# Redesigning a minibinder against 7,8-dihydroneopterin aldolase

The target is 7,8-dihydroneopterin aldolase from Bacteroidota.

Target sequence: MTSRIAIQNMQFHGFHGCLPEEAVIGTTYTVCVEFVFDIKTAAHNDSLEDTIDYGEVFDICKTVMLQRQKLIETVACKMFESLKKRFVMAQSIQLKLCKWHPPIDGPVEQACIILNT

Starting binder: MEELYAKLLKLSKQFFKAPNDKEAIEDVIDDLEELFEEIADKASKKTRKEIKSEFKELKEAFKKADDPEDRFKAAHQFYKVLIAMVRVLLELMR

Computed backbone of the complex, before any changes:
């Protein structure tokens, strides 16, 4: 059996971007994180200590989101590094960070950065 | 000035909280336009014209937004108006 743990569509309001206006008004960001992680021990023991704590994943993402950056690439890389440092027990990690309604001259719903180990 | 930024931020959050609720979005657009009228006399004549044009486009885009794709285009126009209004406030701070 192979298993994955996914935390989907964590929503944050962030102020990232190169425009001064973005630092004032911000926009919505969504974060999806997926871990390849063997859940057998946690399922057998029914114990939070044996798995990846969703609350801790959210808190790491929130902490990084609160620090304004110009580029979403920077946000994504910082978030990804923090997750890698904390969850060394994961076989692999995928992060998807999306900025909604980027202020470009054209109707683009999201601009996303996708990172994989 | 901080109060005006807080109002704009609140409206932005309200808009994205219920993007498919036409009545709620109409209220947000009306509130945004009311806020623009509060600051319009402080903006240059050129800037006032530009924002009024952007509001006209926003109202037209929202009225025609019958499906998710059209509503997305209206949301894009809403964000353009927000950015333009924040730009007015930033210019006043200089």
């Amino acid at each position: 059996m192979t298993s994955r743990i996914a935390i989907q569509n964590m929503q944050f309001h962030g102020f990232h971007g190169c425009l001064p206006e973005e630092a004032v008004i911000g926009t919505t960001y969504t974060v999806c994180v997926e871990f390849v992680f063997d859940i057998k021990t946690a399922a057998h023991n029914d114990s939070l200590e044996d798995t990846i704590d969703y609350g801790e994943v959210f808190d790491i993402c929130k902490t990084v989101m609160l620090q304004r950056q110009k580029l979403i690439e920077t946000v994504a890389c910082k978030m990804f590094e923090s997750l890698k440092k904390r969850f060394v027990m994961a076989q692999s990690i995928q992060l998807k960070l999306c900025k909604w309604h980027p202020p470009i001259d054209g109707p683009v719903e999201q601009a996303c950065i996708i990172l994989n180990t | 000035m901080e109060e005006l930024y807080a109002k704009l931020l609140k409206l932005s959050k309200q808009f994205f909280k219920a993007p498919n609720d036409k009545e709620a979005i109409e209220d947000v657009i009306d509130d945004l336009e009311e806020l623009f009228e509060e600051i319009a006399d402080k903006a240059s004549k050129k800037t006032r014209k530009e924002i009024k044009s952007e509001f006209k486009e926003l109202k037209e885009a929202f009225k025609k937004a019958d499906d998710p794709e059209d509503r997305f285009k209206a949301a894009h126009q809403f964000y353009k108006v927000l950015i333009a209004m924040v730009r007015v406030l930033l210019e006043l701070m200089r």

All structures and binding effects here come from computation, not measurement.

## F to Y at position 16, R to F at position 87

Together, these swaps render the binder far less sticky in the prediction than the starting design, our first baseline. In that design, binder F16 on helix 1 rests against target H101, and R87 on helix 4 forms a salt bridge with target E21. Phenylalanine cannot pair with that charge, but the variant has no reliable pose, so the cause stays uncertain.

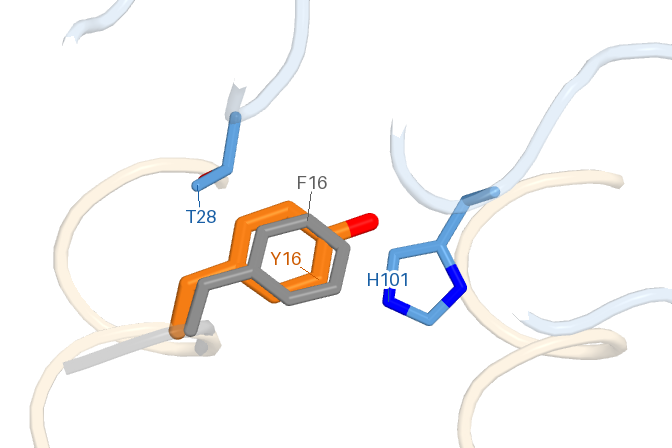
F to Y at position 16 beside target T28 and H101, with the old side chain gray, the new one orange and target residues blue. Each close-up shows one of several predicted models, with close polar atoms joined by dashes; the discussion ignores those that don't recur across predictions.

## F to S at position 16, K to L at position 80

Let's talk about S16 and L80. The pair is predicted to help binding and becomes the baseline. Serine trades contact with target H101 for a hydrogen bond to target T28. Leucine gives up a salt bridge with target D105 to lie against target P103, which binder I83 now touches too. These gains plausibly outweigh the losses, which include binder Y79's hydrogen bond to the target G26 backbone.

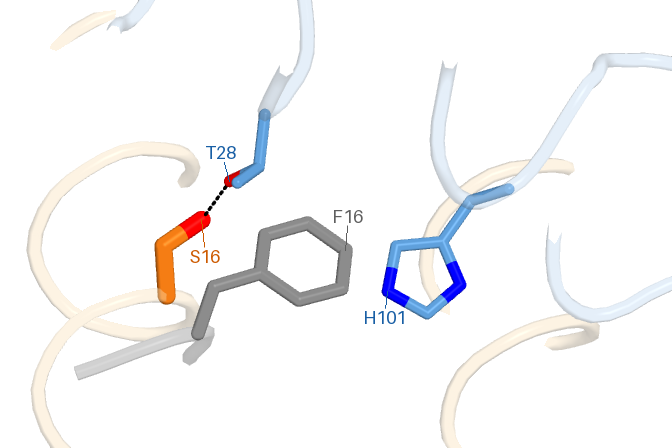
F to S at position 16, with target T28 and H101.

## L to D at position 9, R to S at position 87

Summary for D9 and S87: a predicted setback. Binder L9 nestles among target H13, F15 and I25, whereas aspartate only grazes this largely nonpolar patch. S87 still hydrogen-bonds to target E21 but cannot form a salt bridge, and binder S16 loses its bond to target T28. Either swap could be responsible.

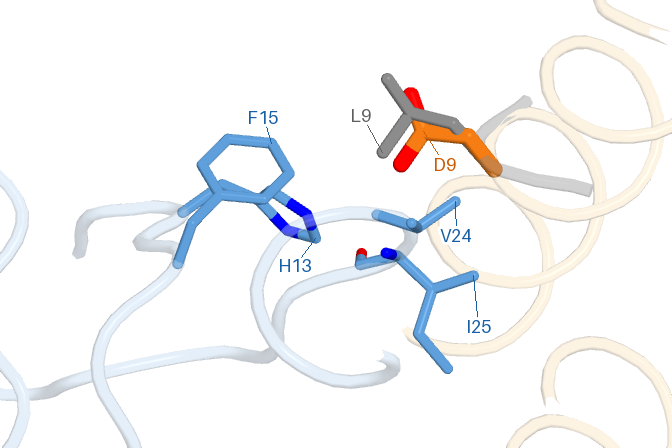
L to D at position 9, with target H13, F15, V24 and I25.

## K to H at position 73, A to I at position 75, Y to Q at position 79

In the model, these helix 4 swaps leave the binder less sticky. H73 and I75 press against target P107 and H101 respectively, which their predecessors only brush, and Q79 keeps the tyrosine's contact with H101. The added contact brings no advantage, and the contacts don't explain the decline.

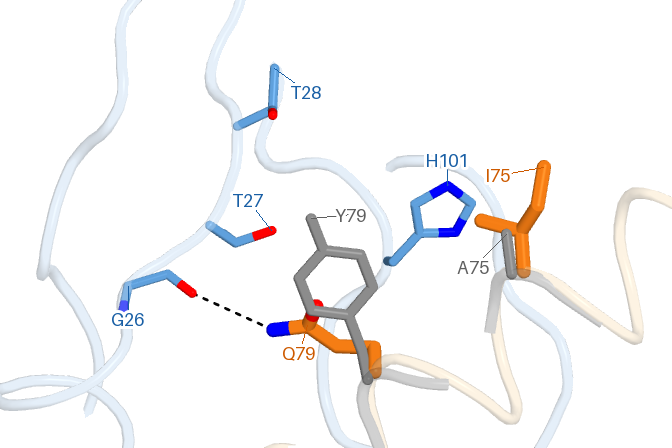
Y to Q at position 79 and A to I at position 75, with target G26, T27, T28 and H101.

## L to M at position 82, L to K at position 90

Take M82 and K90 next. Predicted binding hardly changes, and the baseline stays. Methionine sits against target I25 just as leucine does, while lysine abandons L90's contact with target P20 and E21. New contacts, binder K73 with target P107 and binder I83 with target I25, may compensate.

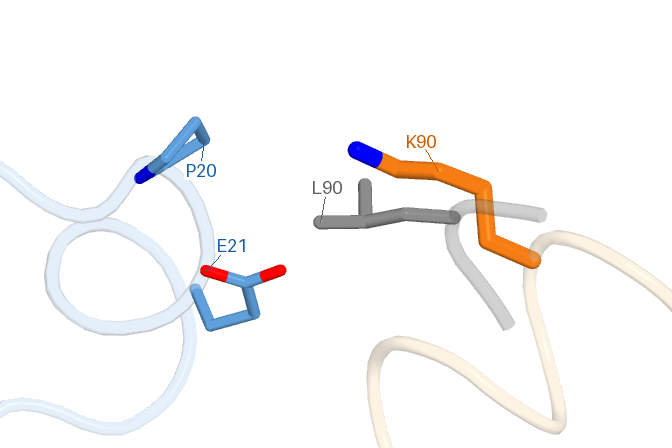
L to K at position 90, with target P20 and E21.

## E to R at position 54, A to G at position 75, Y to Q at position 79

The verdict on this trio: a predicted improvement, and a new baseline. Binder Q79 stays against target H101, and this time it also hydrogen-bonds to the target G26 backbone. G75, like alanine, only skims H101, and R54 on helix 3 makes no lasting contact. Since Q79 lacks that bond alongside I75, a small neighbor may give it room to settle, though other swaps differ too.

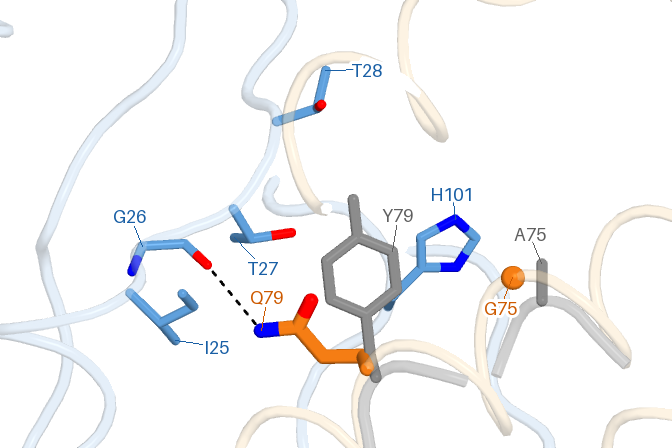
Y to Q at position 79 and A to G at position 75, with target I25, G26, T27, T28 and H101.

## L to W at position 9, S to Y at position 12, V to Y at position 86

These swaps make the binder far less sticky in the prediction. Baseline residues L9, S12 and V86 all converge on target I25, with V86 also meeting target E21 and V24. Three large rings probably overfill that space, although no dependable pose emerges to confirm it.

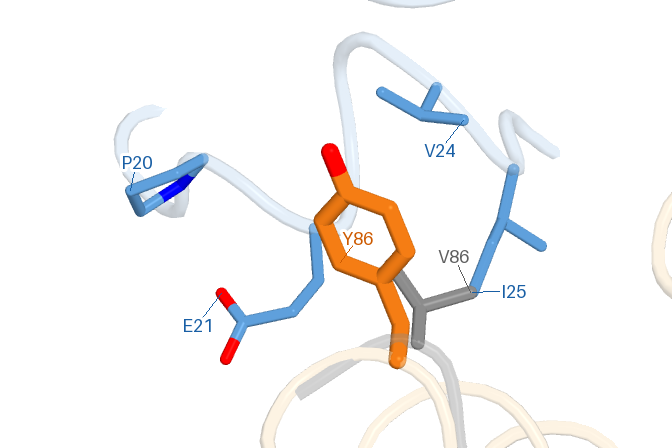
V to Y at position 86, with target P20, E21, V24 and I25.

## L to P at position 9, Q to Y at position 79

Now consider P9 and Y79. They are predicted to hurt binding badly. Proline touches target V24 in place of H13, F15 and I25, and it probably distorts helix 1, having no backbone NH to donate. Tyrosine lies against target T27 and H101 but lacks glutamine's bond to G26. Because earlier baselines tolerate Y79, proline is the likelier culprit.

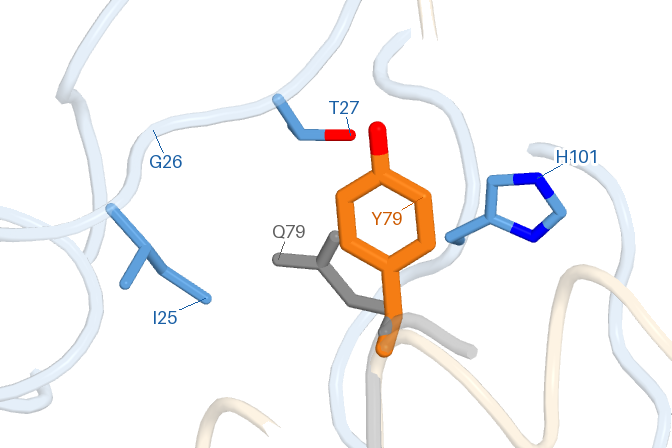
Q to Y at position 79, with target I25, G26, T27 and H101.

## S to R at position 16, G to I at position 75, H to F at position 76

Summary for R16, I75 and F76: a large predicted setback, with no trustworthy pose. Baseline H76 hydrogen-bonds to the backbone of target I104 and G106, which a phenyl ring cannot do. Arginine also replaces the serine that bonds to target T28, and isoleucine adds bulk near target H101. Lost hydrogen bonds and crowding are both plausible causes.

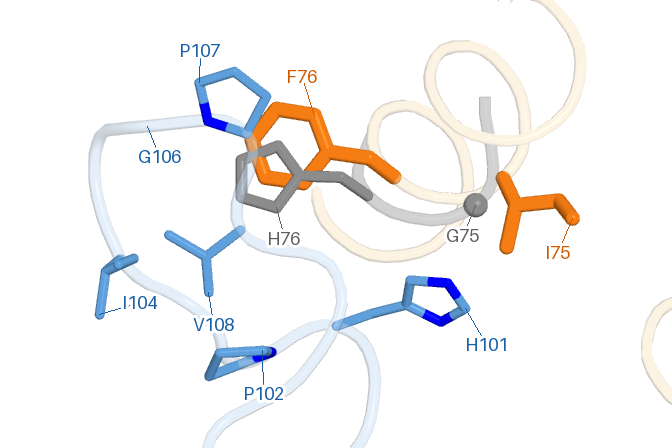
H to F at position 76 and G to I at position 75, with target H101, P102, I104, G106, P107 and V108.

## L to T at position 8, L to Y at position 9, S to D at position 12

This combination leaves the modelled binder far less sticky. T8 stays marginal, like the leucine it replaces, but Y9 loses hold of target H13, F15 and I25, and D12 only grazes I25, where serine fits closely. Binder K13 and S16 lose their partners too. Helix 1 seems to loosen, and a new salt bridge from binder R54 to target D105 does not rescue it.

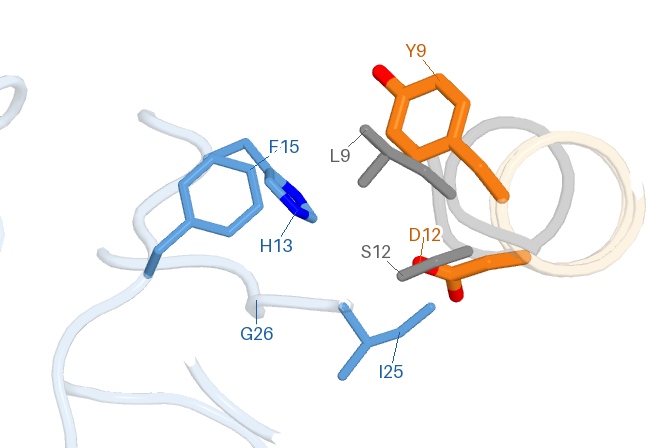
L to Y at position 9 and S to D at position 12, with target H13, F15, I25 and G26.

## Y to S at position 5, S to F at position 12, Q to S at position 79

Let's turn to S5, F12 and S79. They are expected to hurt binding. S5 largely gives up tyrosine's contact with target V24, and S79 keeps target H101 but loses the G26 hydrogen bond. F12 meets target H13 and T27 instead of I25. Its bulk may displace helix 1, since binder L9 slips off target F15 and S16 off target T28.

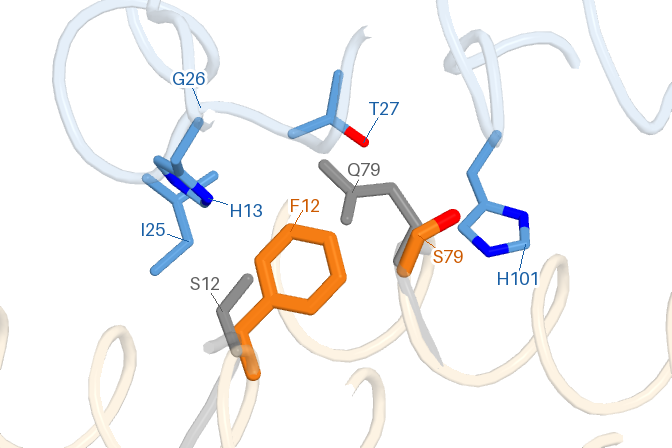
S to F at position 12 and Q to S at position 79, with target H13, I25, G26, T27 and H101.

## L to E at position 8, F to Y at position 72

The result for E8 and Y72: a large predicted setback. Tyrosine covers target P107, V108 and E109 just as phenylalanine does, and position 8 remains at the fringe of target I25. The contacts don't account for the drop. A poorly accommodated charge or hydroxyl is only a guess.

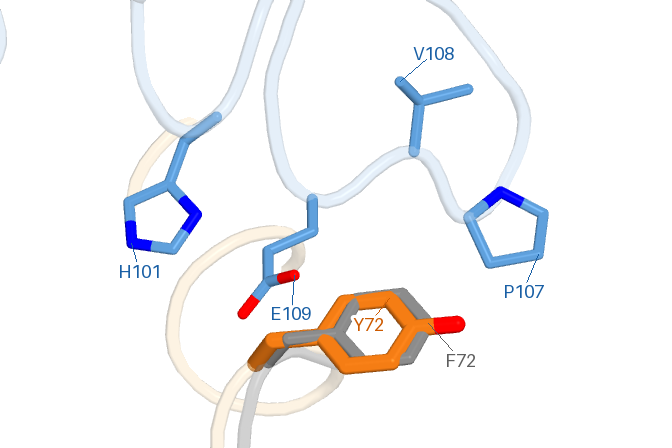
F to Y at position 72, with target H101, P107, V108 and E109.

## T to S at position 47, F to W at position 72

These swaps render the binder stickier in the prediction, and both enter the baseline. W72 spreads a larger ring over the same target P107, V108 and E109. Binder H76 trades contact with P107 for target H101, bonding to it through its own backbone, and binder R54 pairs with target D105. Position 47 on helix 3 stays off the interface, so tryptophan is the likelier contributor, though it is not tested alone.

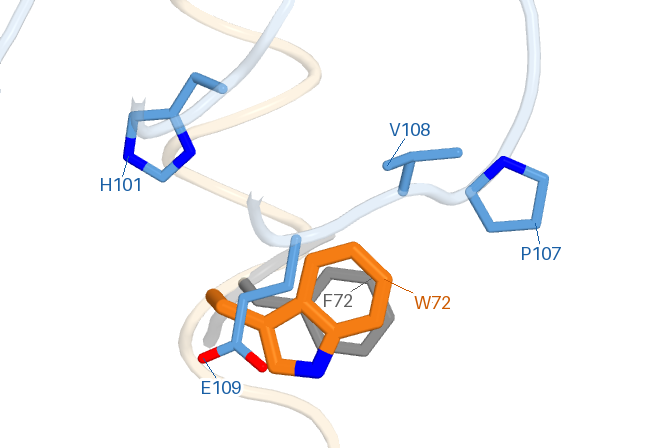
F to W at position 72, with target H101, P107, V108 and E109.

## P to E at position 19, V to A at position 88, L to F at position 90

Next come E19, A88 and F90. They help predicted binding and are all carried forward. F90 keeps leucine's contacts with target P20 and E21 and extends to V24, while positions 19, in a loop, and 88 make no lasting contact. Binder S12 gains a hydrogen bond to the target I25 backbone, though L9 leaves target H13. The ring's wider nonpolar coverage is a plausible explanation.

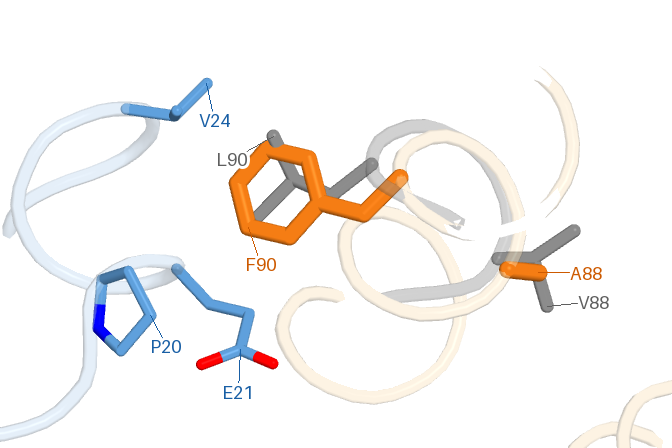
L to F at position 90 and V to A at position 88, with target P20, E21 and V24.

## K to E at position 13, W to R at position 72, F to N at position 90

Summary for E13, R72 and N90: a predicted setback. Binder E13 still touches target H13. R72 forms a salt bridge with target E109 and reaches W100 and H101, but leaves P107 and V108. N90 loses phenylalanine's contacts altogether, and binder H76 drops its bond to target I104. The new polar interactions apparently cannot make up for these losses.

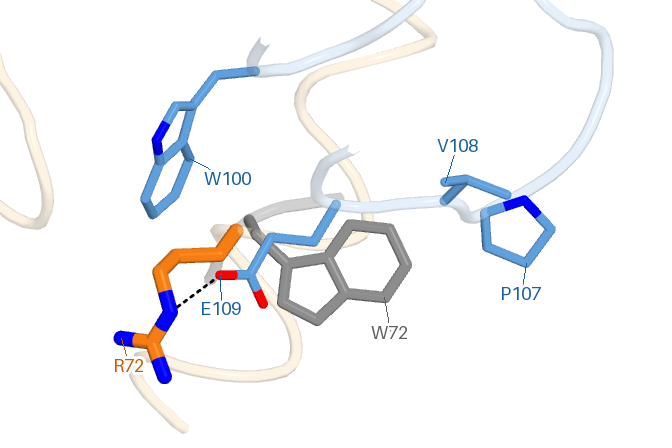
W to R at position 72, with target W100, P107, V108 and E109.

## A to K at position 24, F to Y at position 62, V to T at position 81

In the model, this trio leaves the binder about as sticky as before, so the baseline stands. These binder positions, on helices 2, 3 and 4, have no persistent target contact before or after. Binder I83 loses touch with target P103 at little apparent cost.

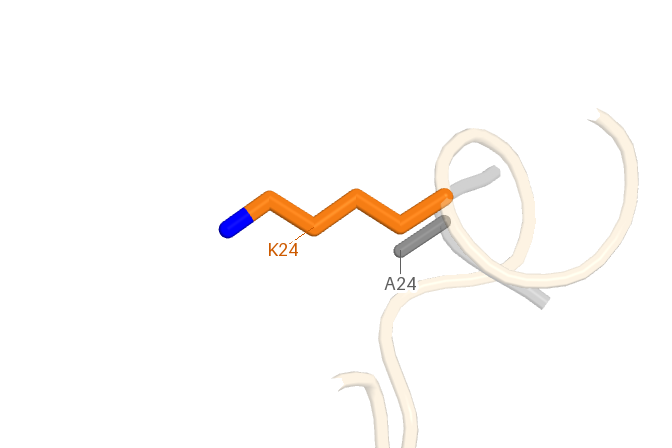
A to K at position 24, with no target residue close enough to draw.

## What this target wants from a binder

The best design overall is the baseline that adds E19, A88 and F90, and its predicted binding is far better than the start's, with a confidently modelled interface.

Final binder: MEELYAKLLKLSKQFSKAENDKEAIEDVIDDLEELFEEIADKASKKSRKEIKSRFKELKEAFKKADDPEDRWKAGHQFQLVLIAMVRALFELMR

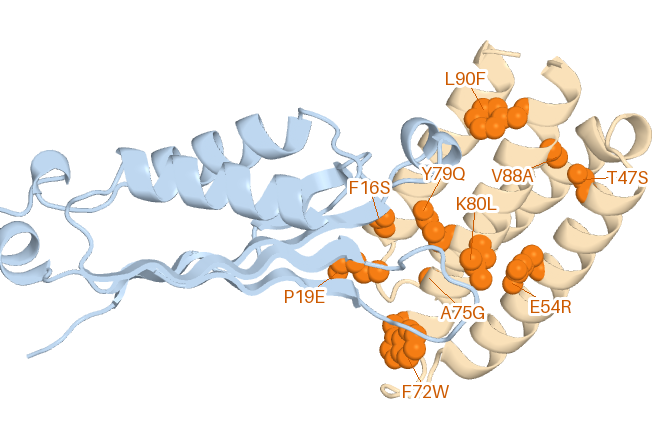
The final complex, with the target pale blue, the binder pale orange and side chains that differ from the start as orange spheres.

Binder helices 1 and 4 carry the interface. Since every variant combines swaps, the preference at each position is an inference.

Around target F15 and the P20 to I25 stretch, the predictions favor nonpolar cover from binder Y5, L9, L82, I83, V86 and F90, with R87 pairing with target E21. Along the target's H101 to E109 loop, they favor tryptophan at binder position 72, leucine at 80 and a tiny residue at 75, with R54 reaching target D105.

They also favor well-placed hydrogen bonds: binder S12 to the target I25 backbone, S16 to T28, Q79 to the G26 backbone, and H76 to the backbone of I104 and G106.

The changes to avoid, on these predictions, are replacing binder L9 or H76, adding bulk at 12, 16, 75 or 86, removing the charge at 87, and trading the rings at 72 and 90 for polar side chains.